Researcher: The target is a bacterial DUF192 domain-containing protein: MARILLPLLLLLTAWSGAHAQSTGFERSALIIETADGKQHRFSVELAVTPQQQAQGLMYRERLETEAGMLFLYEPPQEIAMWMKNTVIPLDMIFVDESGAVTGVAERTIPFSTQTIESPGLARAVLELNAGTAERLNIAPGARLIHQAFR

The starting design is a 73-residue minibinder: MPKYKIELSRDKRTGLAPAPEFAFKAKEILKKDSSEETIEYLKEILKENVPNLSDEDAEDAVQQIKQRAKLEQ

Predicted structure:
């Protein structure tokens, strides 16, 4: 019994410092142009490194109405997203290399590990507060204007 | 019967509490009582408030909230 507790305690203490460090995200301006030509401005955090993408919005307690997270994948690839450790319900917007919206998963389930797959190759996934895509008519036919596309 | 009951605001249309409120209040309870009875109680409340969340994901969610509660002490 004592041997089991000692290895577990050492493992936890050995990793606590590394896992306790929060990952930082750079902010960037983003414009979404919907099919009707209206433009909507967001201030997004960029998730570029594998560590940033793995953390994402996990345990964020809130996200301002015009905030979001833009996950960038180079090269474009098939992406599976989830809501593990994510307490804010989100809209996930899948985006191809040109900045065109290819699909939207609306009102994702908090905490869920059910995967949500991109419709084909994604250059990016944009995560916004749940309900934003419906409110602003963000759907295929919309595009993202940002330096990451083209 | 668990020692601490969770009190959640409820949406008038759906009767559901926001998941961020659950996560915060469950964490505060788990700082004071991390017994299996309390974990099971919180898991059931979470499942009632997040439709279509699997039992396994609800269990994992409460265990992760417990871990965060321990780190904040």
């Amino acid at each position: 019994m004592a041997r089991i507790l000692l290895p577990l305690l050492l493992l936890l203490t050995a990793w606590s410092g590394a896992h306790a460090q929060s990952t930082g995200f750079e902010r960037s301006a983003l414009i979404i142009e919907t099919a009707d030509g209206k433009q909507h401005r967001f201030s997004v955090e960029l998730a570029v490194t594998p560590q940033q993408q793995a953390q994402g919005l996990m345990y964020r307690e809130r996200l301002e109405t015009e905030a979001g997270m833009l996950f960038l994948y180079e090269p474009p690839q098939e992406i599976a997203m989830w809501m593990k450790n994510t307490v804010i319900p989100l809209d996930m917007i899948f985006v191809d290399e040109s900045g065109a919206v290819t699909g939207v998963a609306e009102r994702t389930i908090p905490f869920s590990t059910q995967t949500i797959e991109s419709p084909g190759l994604a250059r990016a996934v944009l995560e916004l507060n749940a309900g934003t895509a419906e409110r602003l008519n963000i759907a295929p036919g919309a595009r993202l204007i940002h330096q990451a596309f083209r | 019967m668990p020692k601490y009951k969770i009190e959640l605001s409820r949406d008038k249309r759906t009767g559901l509490a926001p998941a961020p409120e659950f996560a915060f209040k469950a964490k505060e309870i788990l700082k004071k009582d991390s017994s299996e009875e309390t974990i099971e109680y919180l898991k059931e409340i979470l499942k009632e408030n997040v439709p279509n969340l699997s039992d396994e994901d609800a269990e994992d969610a409460v265990q992760q909230i417990k871990q965060r509660a321990k780190l904040e002490q």

Where do they meet?

Modeller: On the target's loops. Binder Leu46, Leu53, Ala61 and Ile65 gather around target Phe111, and binder Asp57 hydrogen-bonds to target Thr113. The binder's first helix lies against target Val87 and Pro110, and its third reaches Tyr59 and Asn85. None of these binders has been made or assayed; every structure and outcome is a prediction.

Researcher: Taking the best design so far as the parent, what do the binder edits Ala19→Lys, Leu46→Asp and Asp57→Asn do together?

Modeller: Predicted binding is greatly reduced, and the variant cannot be placed reliably. Charges replace nonpolar groups beside target Pro110 and Phe111, while the partner of target Thr113 loses its charge. Any of these could be costly.

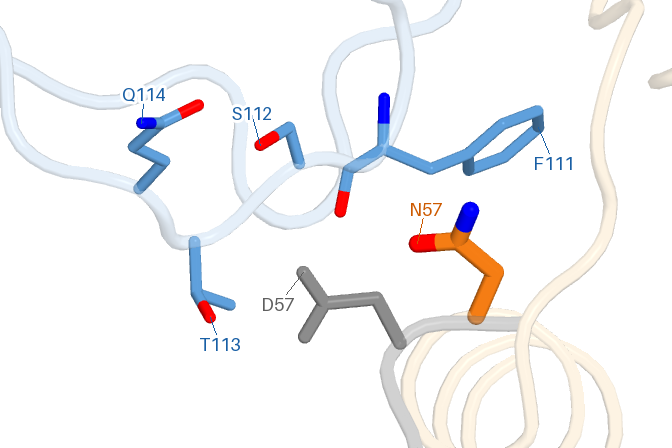
Asp57→Asn overlaid on the parent's pose near target Phe111 to Gln114, with the old side chain gray, the new one orange and target residues blue. Only one of the repeated predictions is pictured each time, with dashes for its possible hydrogen bonds; some don't hold up in repeat predictions, and the text doesn't count them.

Researcher: What about Arg13→Glu, in a loop?

Modeller: It is predicted to be tolerated, with essentially no change. Neither side chain keeps contact with the target, which may be why reversing the charge matters so little. The parent stays.

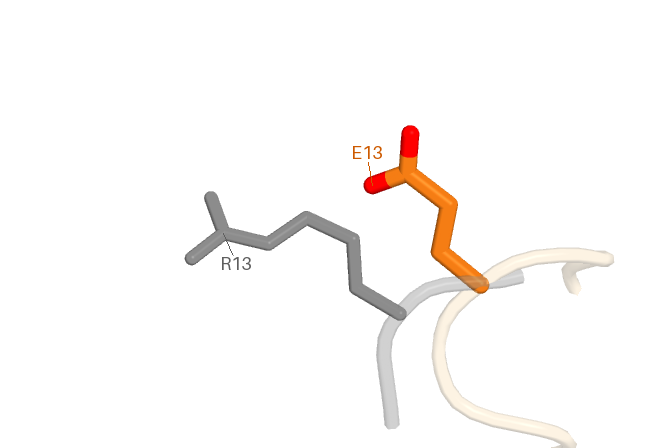
Arg13→Glu, with no target residue close enough to draw.

Researcher: And Phe24→Tyr, Lys27→Tyr and Asn52→Leu?

Modeller: The calculation strongly disfavors them and finds no dependable binding mode. In the parent, Phe24 only grazes target Glu61, Asn52 grazes target Ile109, and Lys27 has no lasting partner. Such marginal contacts do not explain the loss.

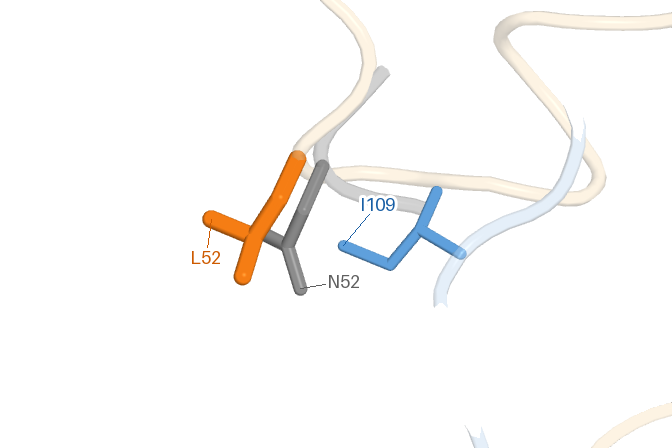
Asn52→Leu overlaid on the parent's pose, beside target Ile109.

Researcher: How do Val50→Ile, Asp57→Gln and Arg68→Val fare?

Modeller: This is a much poorer predicted binder, with an uncertain placement. Val50 lightly touches target Ile109 and Pro110 in the parent. Glutamine lengthens and neutralizes the partner of target Thr113, and valine may be too short to reach target Tyr59 as Arg68 does. Their effects cannot be separated.

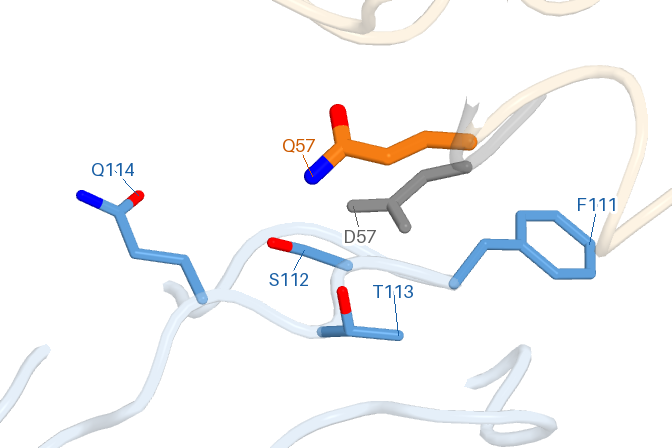
Asp57→Gln overlaid on the parent's pose, near target Phe111 to Gln114.

Researcher: What happens with Ala19→Gln, Lys27→Tyr and Pro51→Asp?

Modeller: They are predicted to be very damaging, leaving no trustworthy complex. Glutamine may crowd target Pro110, where alanine sits, and aspartate puts a charge near nonpolar target Ile109 in place of a rigid proline. Position 27 offers no contact to judge by, and no single edit can be blamed.

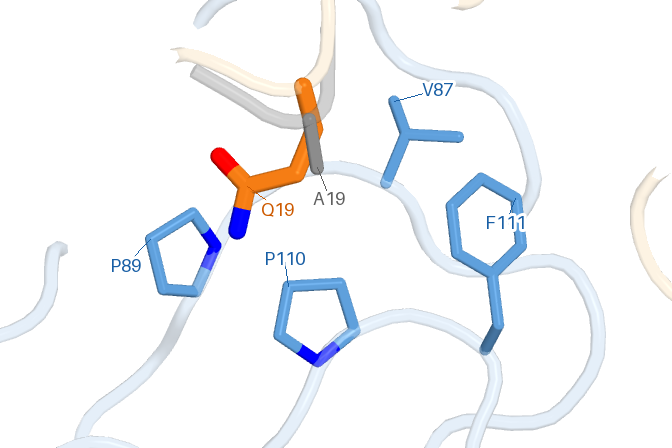
Ala19→Gln overlaid on the parent's pose, near target Val87, Pro89, Pro110 and Phe111.

Researcher: Gln67→Phe alone, in the third helix?

Modeller: Predicted binding falls sharply, and the binder's position becomes doubtful. Gln67 has no persistent contact with the target, so the contacts give no reason for this.

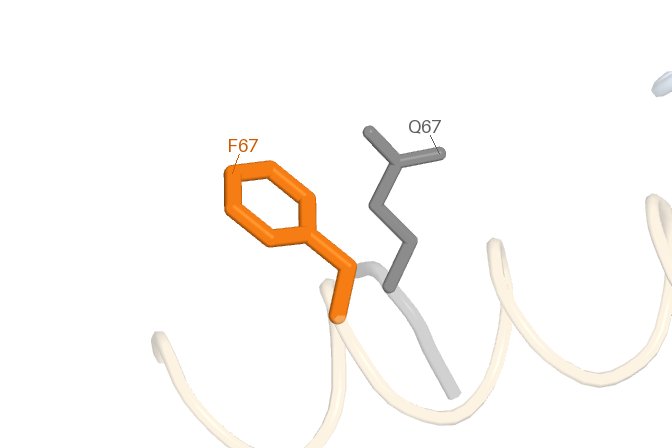
Gln67→Phe, with no target residue near enough to show.

Researcher: What does Asp57→Leu do?

Modeller: It is heavily disfavored by the calculation, with no credible docked structure. Asp57 lies against target Ser112 and Thr113 and hydrogen-bonds to the latter, including its backbone. Leucine has a similar shape, but its side chain cannot hydrogen-bond, so this spot probably needs the polar group.

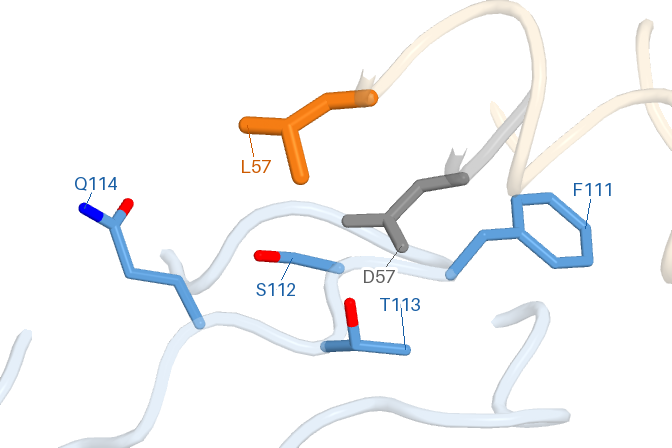
Asp57→Leu, near target Phe111, Ser112, Thr113 and Gln114.

Researcher: And Pro20→Ser, Ala61→Phe and Arg68→Lys together?

Modeller: They give a far poorer predicted binder that finds no clear seat. Serine removes a nonpolar ring from beside target Val87, phenylalanine adds bulk where alanine meets target Phe111, and lysine alters the side chain resting on target Tyr59. Crowding is plausible, but it is not isolated.

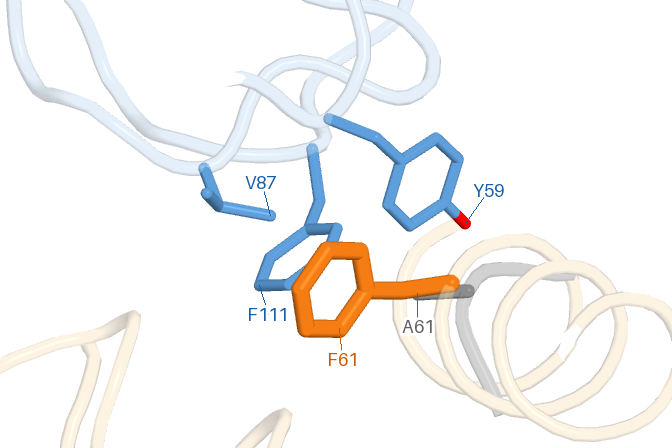
Ala61→Phe overlaid on the parent's pose, near target Tyr59, Val87 and Phe111.

Researcher: How about Asp60→Thr?

Modeller: The edit is predicted to be severely damaging, and the pose is unreliable. Asp60 only brushes target Lys84. Threonine might forfeit a charge attraction there or suit the helix poorly, but so faint a contact leaves the cause open.

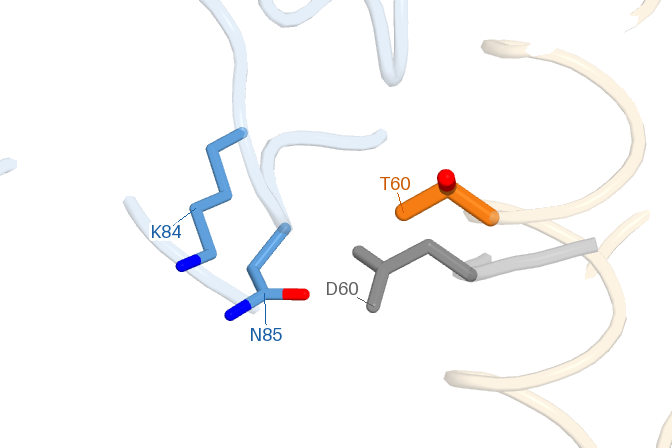
Asp60→Thr, near target Lys84 and Asn85.

Researcher: What comes of Leu46→Gly, Pro51→Lys and Ala61→Ser?

Modeller: Predicted binding is much reduced, with no convincing arrangement of the two proteins. Leu46 and Ala61 both touch target Phe111, so glycine and serine would leave that ring with less nonpolar cover. Lysine also replaces the proline skimming target Ile109. All three could contribute.

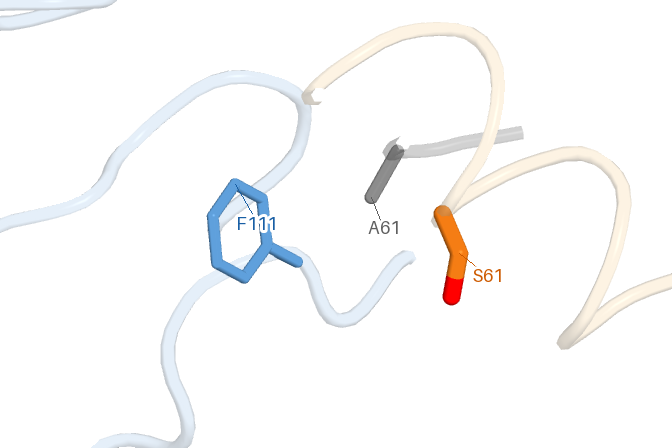
Ala61→Ser overlaid on the parent's pose, beside target Phe111.

Researcher: What about Arg13→Glu, Pro20→Leu and Gln67→Phe?

Modeller: Predicted binding is greatly improved, and this variant becomes the parent, with all three edits. Pro20 touched only target Val87. Leu20 also reaches target Glu61 and forms a backbone-to-backbone hydrogen bond with Val87, perhaps because leucine has the amide hydrogen that proline lacks. Binder Ala19 gains target Val87 and Phe111, and binder Val50 gains Phe111. Meanwhile binder Leu53 leaves Phe111 and Ser112, and Asp57 leaves Ser112.

Glu13 and Phe67 stay clear of the target, and singly they were neutral and very damaging, respectively, in the predictions. That makes Leu20 a tempting explanation, but this edit never appears alone, so the gain belongs to the combination.

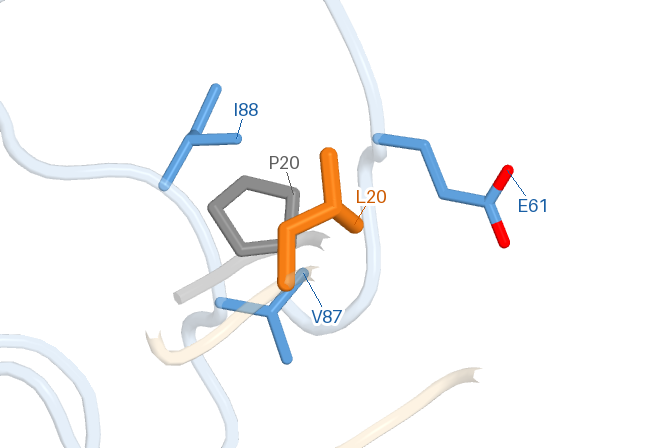
Pro20→Leu, near target Glu61, Val87 and Ile88.

Researcher: On this parent, what does Asp60→Glu do?

Modeller: The calculation disfavors it strongly. The charge is kept, yet the slight contact with target Lys84 disappears. Binder Ala19 and Ala23 lose target Val87, and Val50 loses target Phe111, although Leu53 regains Phe111 and Ser112 and Asp57 regains its bond to the Thr113 backbone. With both threonine and glutamate doing badly, position 60 seems to need more than charge alone, possibly aspartate's particular geometry.

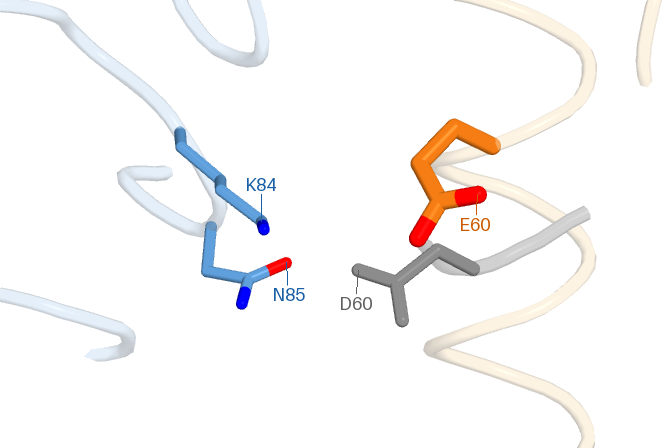
Asp60→Glu, near target Lys84 and Asn85.

Researcher: And Asp57→His, Gln64→His and Phe67→Pro?

Modeller: The result is a much poorer predicted binder, whose location is unresolved. Histidine rings replace the hydrogen-bond partner of target Thr113 and the flexible side chain lying against target Tyr59 and Asn85. Proline could also distort the third helix, so there are several possible causes.

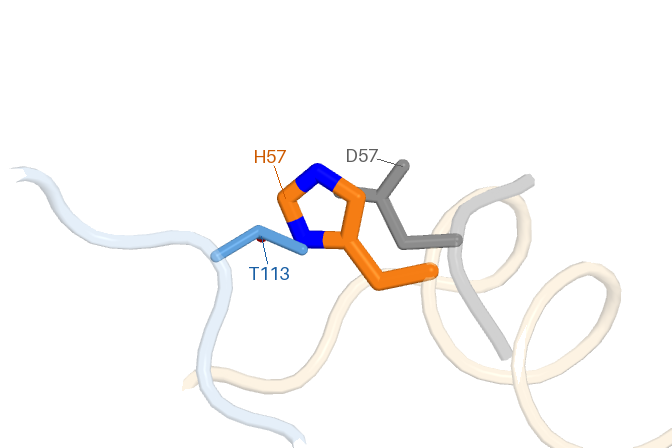
Asp57→His overlaid on the parent's pose, beside target Thr113.

Researcher: What about Phe24→Arg, in the first helix?

Modeller: It is predicted to be advantageous and is carried forward. Phe24 has no sustained target contact in the parent, whereas Arg24 lies against target Glu61 and forms a salt bridge with it. A long, positively charged side chain suits that carboxylate, which probably accounts for the gain.

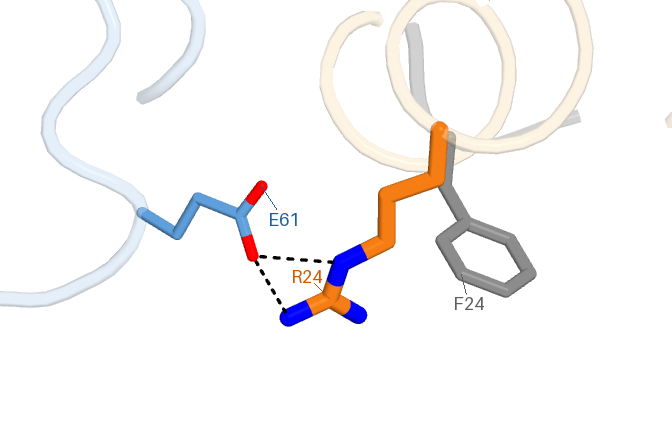
Phe24→Arg, beside target Glu61.

Researcher: How does Leu46→Phe fare, in the second helix?

Modeller: Predicted binding is reduced. Both side chains touch target Phe111, and binder Ala23 even gains contact with that ring, so the contacts do not account for the decline. Leucine may simply fit the space better than a larger, flat ring, and it stays.

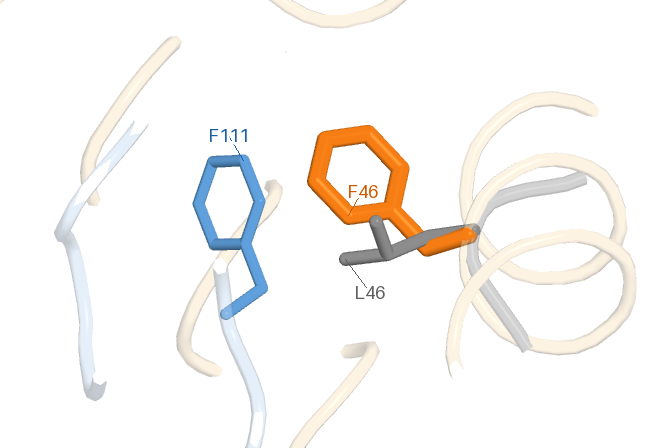
Leu46→Phe, beside target Phe111.

Researcher: And Leu20→Ile?

Modeller: This makes a far poorer predicted binder. Isoleucine keeps the contacts with target Glu61 and Val87, including the backbone hydrogen bond, so no lost partner explains it. It branches closer to the backbone than leucine, which may suit the helix or the local fit less well.

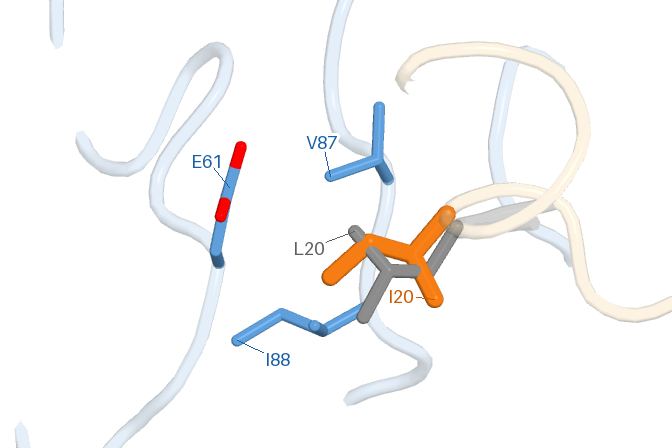
Leu20→Ile, near target Glu61, Val87 and Ile88.

Researcher: What does Pro51→Gly do, in the loop after the second helix?

Modeller: It is predicted to be highly damaging. Pro51 now rests against target Ile109, which glycine hardly reaches. Binder Ala23, Arg24 and Val50 lose their packing with target Val87, Glu61 and Phe111, respectively. Leu53 returns to Phe111 and Ser112, and Asp57 to the Thr113 backbone, much as with Asp60→Glu. Proline likely provides both a nonpolar surface and a stiff loop that positions its neighbors.

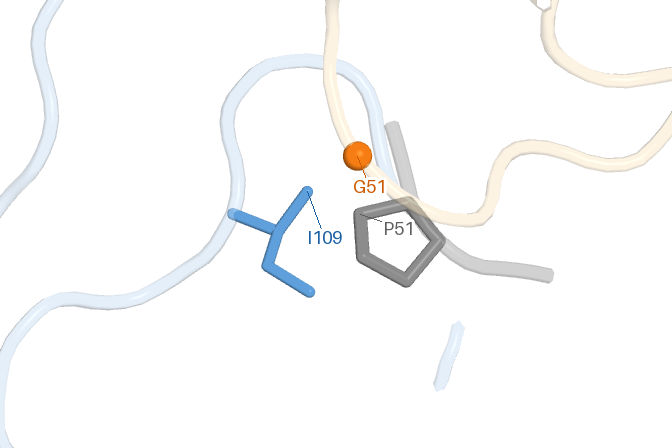
Pro51→Gly beside target Ile109, with the parent overlaid on the variant's pose.

Researcher: What about Gln64→Met?

Modeller: The calculation favors it, and it joins the parent. Methionine keeps glutamine's contacts with target Tyr59 and Asn85, and binder Ala23 gains target Phe111. A similarly flexible but less polar side chain may sit better against the tyrosine ring, and methionine also suits helices.

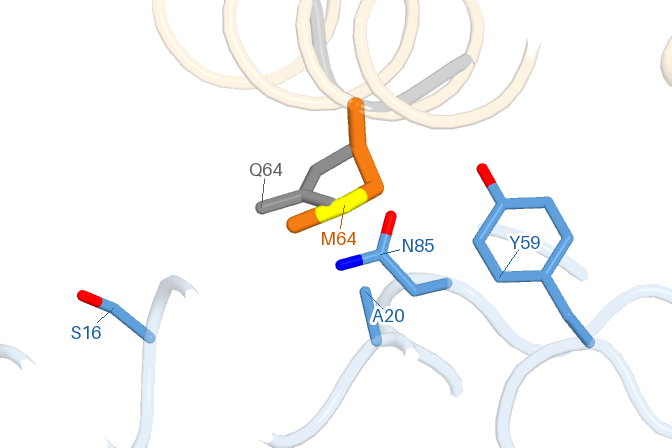
Gln64→Met near target Tyr59, Asn85, Ser16 and Ala20, with the parent overlaid on the variant's pose.

Researcher: And Glu7→Lys, Ala26→Thr and Val62→Ile?

Modeller: This is a poorer predicted binder, so the parent stays. None of these positions keeps a target contact before or after, yet the binder shifts: Ala19 loses target Val87, and Ala23 loses target Phe111. The effect is presumably indirect, perhaps through the packing of the helices, and cannot be assigned to one edit.

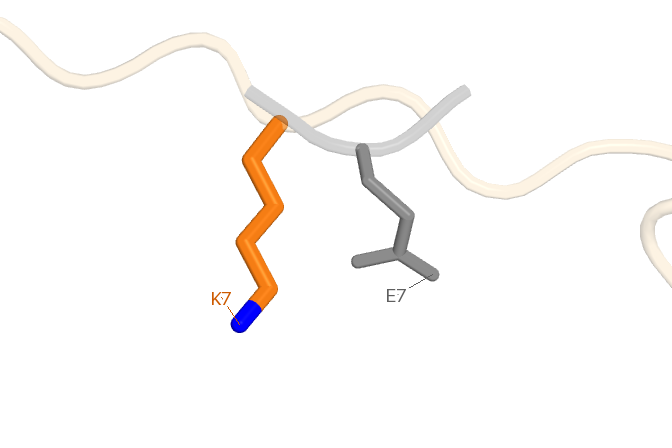
Glu7→Lys, with the parent overlaid on the variant's pose and no target residue close enough to draw.

Researcher: Which design comes out best overall?

Modeller: The one carrying Arg13→Glu, Pro20→Leu, Phe24→Arg, Gln64→Met and Gln67→Phe. It is a much better predicted binder than the start, and its interface is modelled with confidence.

Its sequence is: MPKYKIELSRDKETGLAPALEFARKAKEILKKDSSEETIEYLKEILKENVPNLSDEDAEDAVQMIKFRAKLEQ

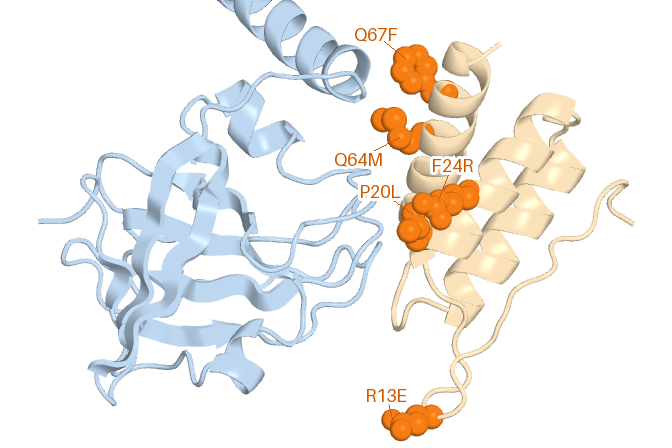
The final complex, with the target pale blue, the binder pale orange and side chains that differ from the start as orange spheres.

Researcher: So what does this target want from a binder?

Modeller: The predictions favor nonpolar cover for target Phe111, supplied by binder Ala19, Phe22, Ala23, Leu46, Val50 and Ala61. Ala19 and Ala23 also meet target Val87, alongside Leu20 with its backbone hydrogen bond, and binder Pro51 covers target Ile109. Target Tyr59 is met by binder Met64, Ile65 and Arg68, with methionine preferred to glutamine at 64. Around this packing, the predictions favor a positive Arg24 for target Glu61 and a hydrogen-bonding Asp57 for target Thr113. They also favor keeping binder Asp60, near target Lys84, despite its faint contact.

They argue against leucine at binder position 57, glycine at 51 and phenylalanine at 46, and even against the conservative swaps to isoleucine at 20 and glutamate at 60. Larger or more polar side chains at 19 and 61 also look risky, though that evidence comes only from combined edits.